Designing a minibinder against an HPr domain-containing protein

The target is an HPr domain-containing protein from Planctomycetales.

Target sequence: METGNQPKATRAVEVKNPQGLHLRPGEAFARTASEFKSTIEVISGDRRVDGKSLLDIATLGASQGTQLEIEAHGPDAEVAVEVLAKIVETTSVDELTKEP

Starting binder sequence: NSPSKESERKRLRMKSNVMQEGIDDVRKYGDKRILRYLMKELREMLKKHPKNKRLQRLGKELEEVEKEMQ

Backbone model:
């Protein structure tokens, strides 16, 4: 493959969390995204936001059932979209945080 | 790339509304991770809009919530 392009990965997902990508699931998404070196964007229809910003994610208003795309560019892009997709597809915030 | 000034005002308004919802949520559920993210985001918004009175009030409210949780 040509080395002139950064690795790119995309993943289409459906929001399954009853709270949507609002505050608590949005924080988990943004915090996890910030651990990756890749740039992360979340696309919802015509809107494209920074996946590392809790407030930007929350402004999407992505409720349960919303179709999204996660797009990443960088050295860890494939791992990033896979991990982040699990957060979007998780039905409960408790499963994401797993508190005793 | 560079949205119009009206679009930037709309984004600031939307983010301020979400910030208010976030403060209410933290006060209700006590999630310190969300509190910390809201404080970080608010500081950056104030850097861009240091004289914005709504953001200043939100900042004071967040500080009060932080005190209540400690």

All structures and binding outcomes here come from computer prediction, and none is a measurement.

Round 1. The starting binder has no reliably modelled position on the target, so Arg33, in its second helix, has no known partners. What does R33N do?

Prediction: Computed binding stays about level, and the change is dropped. Removing this positive charge still leaves the binder without a settled position.

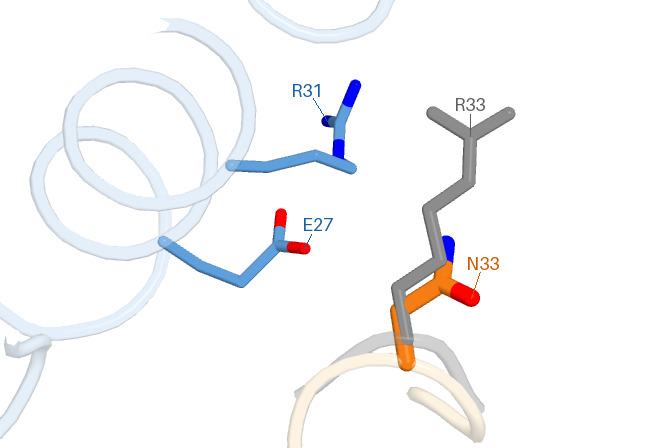
R33N is shown near target Glu27 and Arg31, with the old side chain in gray, the new one in orange and target residues in blue. Only one of the repeated predictions is pictured each time, with dashes for its possible hydrogen bonds; only those that persist from model to model count as bonds in the text.

Round 2. Binder Arg11 and Lys15, in the first helix, also lack defined partners. What follows from R11K with K15E?

Prediction: There is no appreciable shift in computed binding. One charge is preserved and the other reversed, but the placement remains uncertain, and neither change is kept.

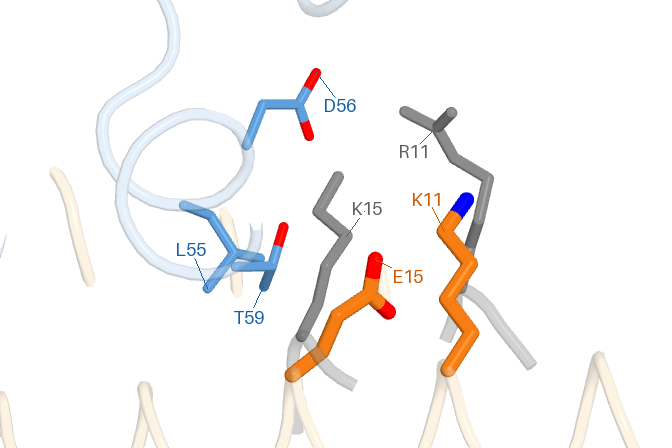
R11K and K15E are shown with target Leu55, Asp56 and Thr59.

Round 3. Arg57 lies in the binder's third helix, with no established contacts. How does the charge reversal R57E fare?

Prediction: Computed binding is much the same. Glu57 finds no lasting partner on the target, and the starting sequence remains the best design so far.

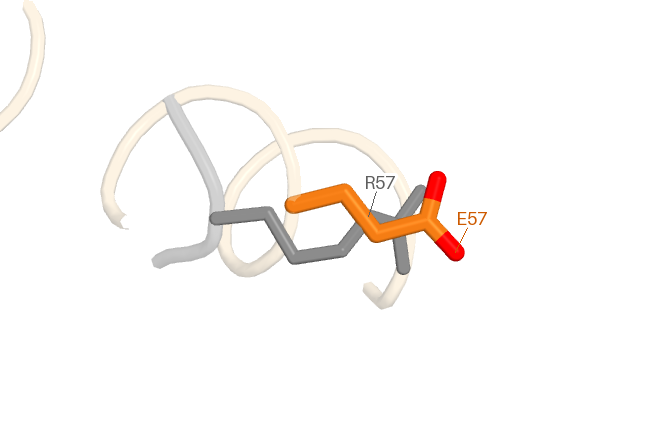
R57E is shown with no target residue close enough to draw.

Round 4. Neither Arg33 nor Tyr37 of the binder's second helix has an assignable contact. What happens when R33N is combined with Y37R?

Prediction: Computed binding goes up sharply, and both changes are carried forward. Asn33 rests against target Arg31. Arg37 lies against target Ala30 and Leu54 and hydrogen-bonds to Ser34 and to the backbone of Ala30 and Lys52. Since R33N alone made no difference, replacing Tyr37 probably matters, though it may need Asn33 alongside it.

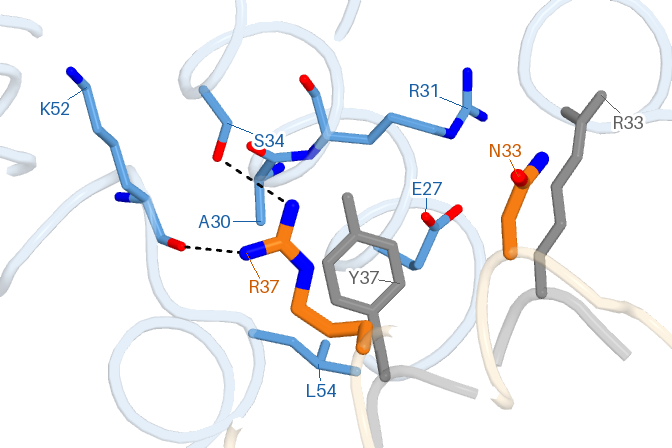
Y37R and R33N are shown with target Ala30, Arg31, Ser34, Lys52 and Leu54.

Round 5. Binder Arg37 touches target Ala30 and Leu54 and hydrogen-bonds to Ala30, Ser34 and Lys52. What is the effect of R37I?

Prediction: Computed binding hardly moves, so Arg37 stays. Ile37 retains only the contact with target Leu54. The hydrogen bonds therefore seem dispensable, and the earlier gain may owe something to removing the bulky tyrosine ring.

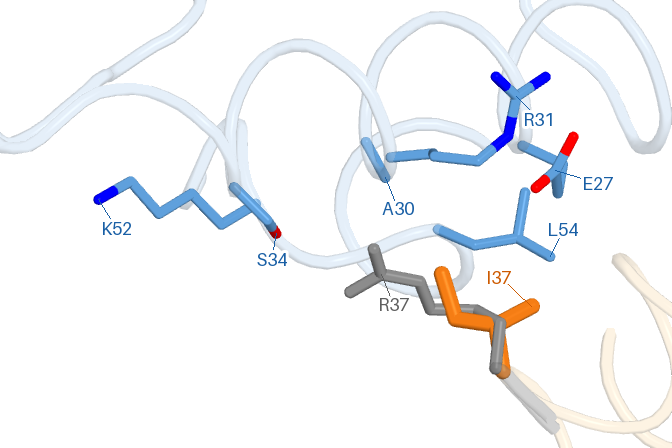
R37I is shown with target Ala30, Ser34, Lys52 and Leu54.

Round 6. Binder Arg11 has no consistent partner, while Arg37 meets target Ala30, Ser34, Lys52 and Leu54. What do R11M and R37K do together?

Prediction: The pair is computed to be unfavorable and is discarded. Met11 reaches target Thr59, and Lys37 still touches Ala30 and Leu54 but forms none of arginine's hydrogen bonds. Isoleucine lost those bonds without harm, so their absence is not a full explanation. An ammonium charge left unpaired beside nonpolar residues may be costly, but this round cannot separate the two changes.

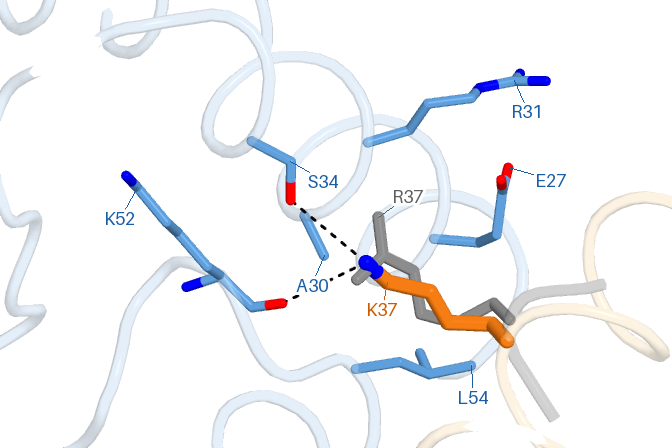
R37K is shown with target Ala30, Ser34, Lys52 and Leu54.

Round 7. Met19, in the binder's first helix, leans on target Leu55. What comes of M19A?

Prediction: Computed binding goes up, and Ala19 joins the best design so far. It still touches target Leu55, so the contacts alone do not explain the gain. Alanine favors helices, and its small size may let the two surfaces fit more comfortably.

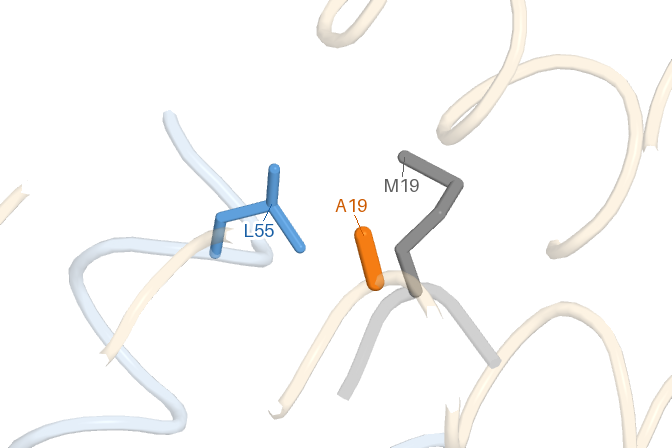
M19A is shown beside target Leu55.

Round 8. In the binder's first helix, Val18 contacts target Leu55 and Ala58, and Gly22 just grazes Leu23. How do V18Y and G22L fare?

Prediction: Computed binding goes down steeply, and both are rejected. Tyr18 keeps target Ala58 but loses Leu55, while Leu22 meets Leu23 and Leu54. Elsewhere, binder Leu38 gains target Leu55, binder Arg37 loses a contact with target Glu27, and binder Asp31 comes near that like-charged glutamate. These shifts suggest that added bulk at one or both positions displaces the binder.

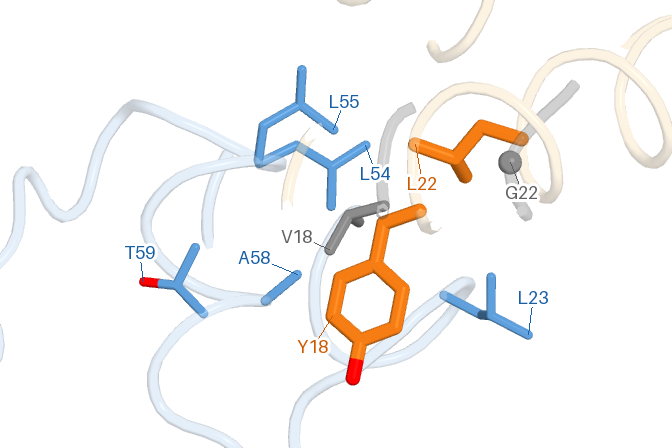
V18Y and G22L are shown with target Leu23, Leu54, Leu55 and Ala58.

Round 9. In the best design so far, binder Arg37 touches target Glu27, Ala30 and Leu54 and hydrogen-bonds to Ala30, Ser34 and Lys52. What does R37Q do?

Prediction: The change is computed to be roughly neutral and is not adopted. Gln37 preserves the contacts with target Glu27 and Leu54 and the bond to the Lys52 backbone. A positive charge appears unnecessary here.

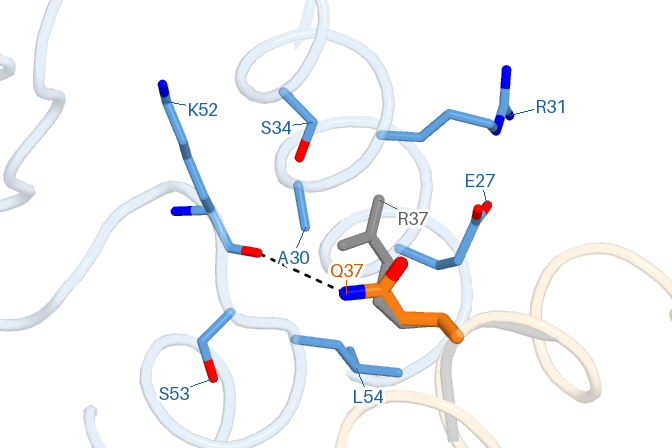
R37Q is shown with target Glu27, Ala30, Ser34, Lys52 and Leu54.

Round 10. Binder Arg11 sits near the like charge of target Arg47. Binder Lys15 touches target Leu55, Asp56 and Thr59, forming a salt bridge with Asp56. What follows from R11F with K15H?

Prediction: Computed binding holds steady, and neither is kept. Phe11 brushes target Asp56, while His15 hydrogen-bonds to it and retains Leu55 and Thr59. Binder Val18 gains target Thr59, and binder Arg37 loses target Glu27. The hydrogen bond may stand in for the salt bridge, or small gains and losses may cancel.

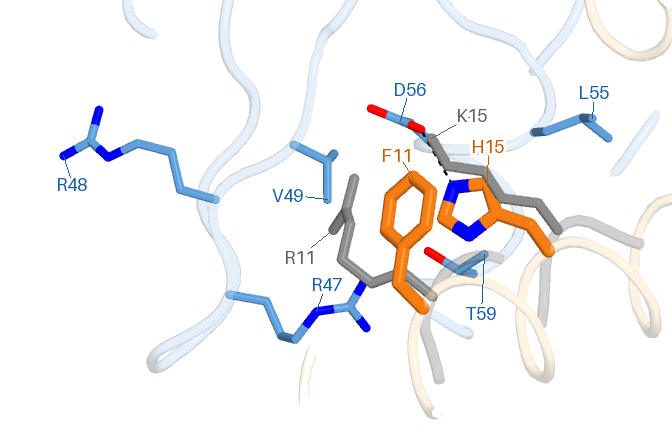
R11F and K15H are shown with target Arg47, Leu55, Asp56 and Thr59.

Round 11. Binder Val18 contacts target Leu55 and Ala58, and Ile34, in the binder's second helix, contacts target Leu23, Arg24 and Glu27. What happens with V18I and I34L?

Prediction: The pair is computed to be favorable, and both changes enter the best design so far. Ile18 keeps target Leu55 and Ala58 and adds Thr59, whereas Leu34 touches only Glu27. Isoleucine's extra carbon may fill the space better, and leucine generally suits a helix, but neither change is tested alone.

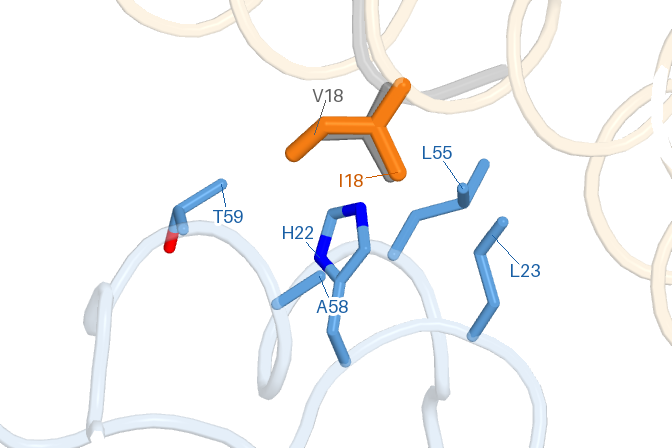
V18I is shown with target Leu55, Ala58 and Thr59.

Round 12. In the binder's first helix, Arg9 has no regular partner, and Asp25 touches target Leu23 and forms a salt bridge with Arg24. How do R9Q and D25I fare?

Prediction: Computed binding is essentially unchanged, and both are set aside. Gln9 also lacks a partner. Ile25 lies against target Leu23 and Arg24, and binder Ile18 picks up Leu23. Nonpolar contact may compensate for the lost salt bridge.

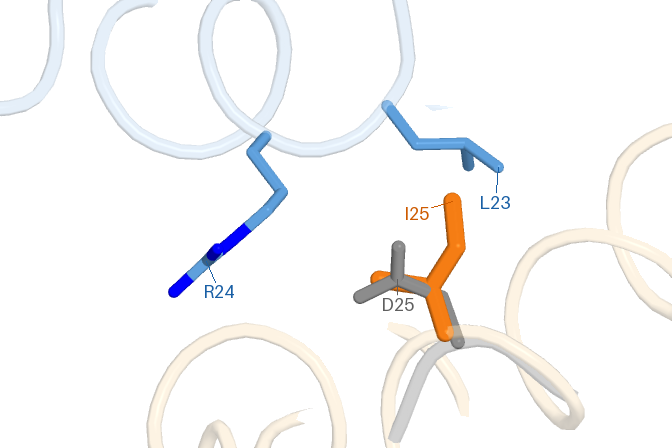
D25I is shown with target Leu23 and Arg24.

Round 13. Binder Gly22 makes only glancing contact with target Leu23. What is the effect of G22K?

Prediction: This change is computed to be strongly unfavorable and is dropped. The binder no longer has a dependable placement. With the G22L result in round 8, this suggests that the helix passes too close to the target here to fit a large side chain, charged or nonpolar.

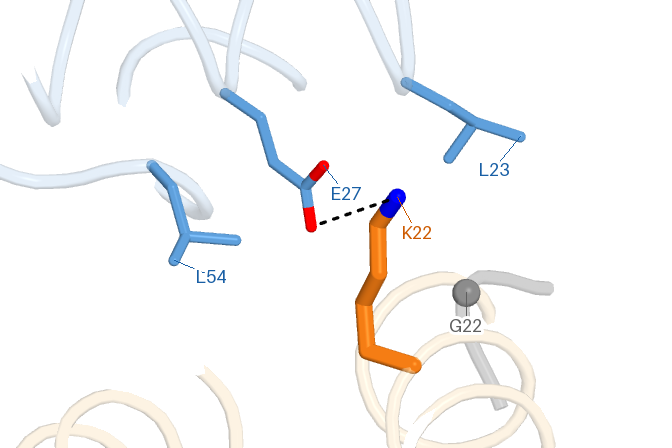
G22K is shown with target Leu23, Glu27 and Leu54.

Round 14. Binder Arg9 has no persistent contact, and Arg11 lies near target Arg47. What comes of R9Q with R11M?

Prediction: Computed binding stays where it was, and so does the design. Gln9 remains unpartnered, while Met11 touches target Thr59. Both positions seem peripheral to the interface.

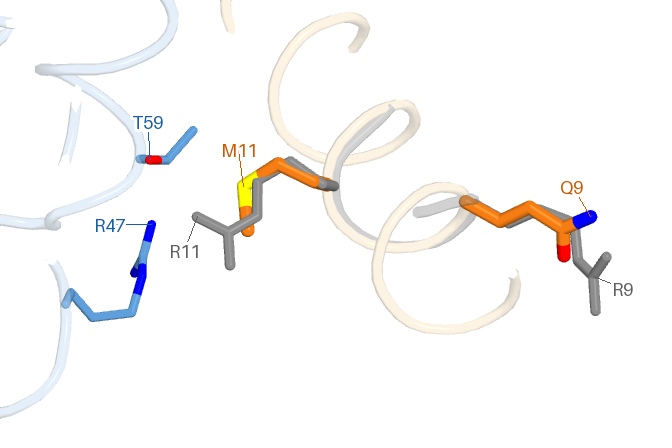
R9Q and R11M are shown with target Arg47 and Thr59.

Round 15. With binder Arg11 still close to target Arg47, what does R11M do by itself?

Prediction: It leaves computed binding about the same and is not retained. Met11 again meets target Thr59, so trading the charge repulsion for this contact seems to matter little. That points toward R37K as the cause of the decline in round 6, although the binder has changed since then.

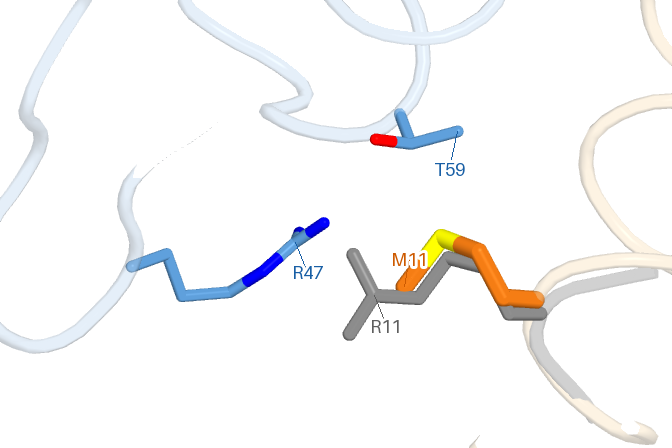
R11M is shown with target Arg47 and Thr59.

Round 16. Binder Asp25 touches target Leu23 and pairs with Arg24, while Lys60, in the binder's third helix, has no stable partner. What follows from D25I with K60R?

Prediction: No real difference in computed binding emerges, and neither is kept. Ile25 again contacts target Leu23 and Arg24, binder Ile18 gains Leu23, and Arg60 finds no partner. Position 25 appears to accept either a charged or a nonpolar solution.

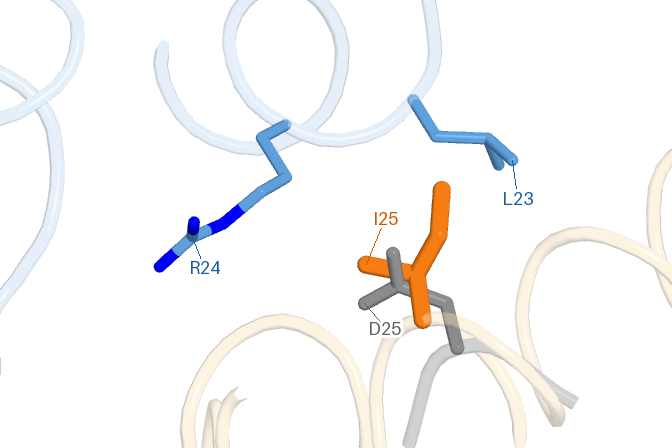
D25I is shown with target Leu23 and Arg24.

The best design overall is the one from round 11, carrying V18I, M19A, R33N, I34L and Y37R. Its computed binding is far above that of the start, and its interface is modelled with confidence.

Final binder sequence: NSPSKESERKRLRMKSNIAQEGIDDVRKYGDKNLLRRLMKELREMLKKHPKNKRLQRLGKELEEVEKEMQ

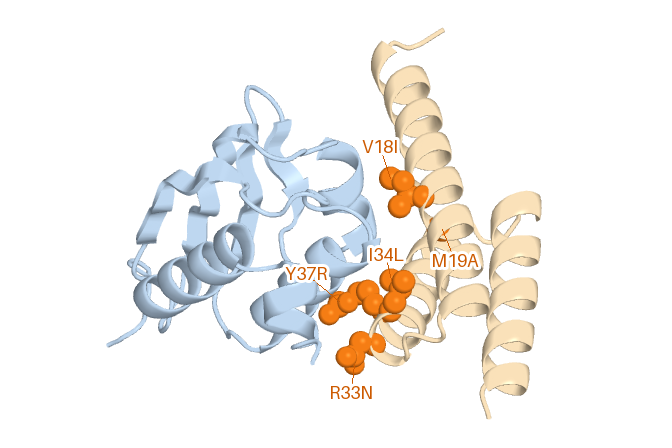
The final complex is shown with the target in pale blue, the binder in pale orange and the side chains that differ from the start as orange spheres.

The predictions favor a binder whose first two helices fit closely around target Leu23, Leu54, Leu55, Ala58 and Thr59. On the first helix, they favor a medium aliphatic side chain such as Ile18, a small Ala19 against target Leu55, and glycine at 22. Binder Lys15 and Asp25 form salt bridges with target Asp56 and Arg24, though histidine and isoleucine, respectively, are tolerated alongside other changes.

On the second helix, the favored design places Asn33 against target Arg31, Leu34 against Glu27 and Arg37 against Leu54, with glutamine or isoleucine computed to do about as well at 37. Binder Glu41 hydrogen-bonds to target Ser53 and the backbone of Leu54 and Leu55. It is never varied, so its importance is untested, as is that of the contacts from binder Met14, Glu21 and Tyr29 to target Thr59, His22 and Arg24, respectively.

The predictions argue most clearly against a large side chain at binder position 22. They also give reason for caution with methionine at 19, tyrosine or lysine at 37 and, less certainly, tyrosine at 18. The changes tried at 9, 11, 57 and 60 offer no computed benefit.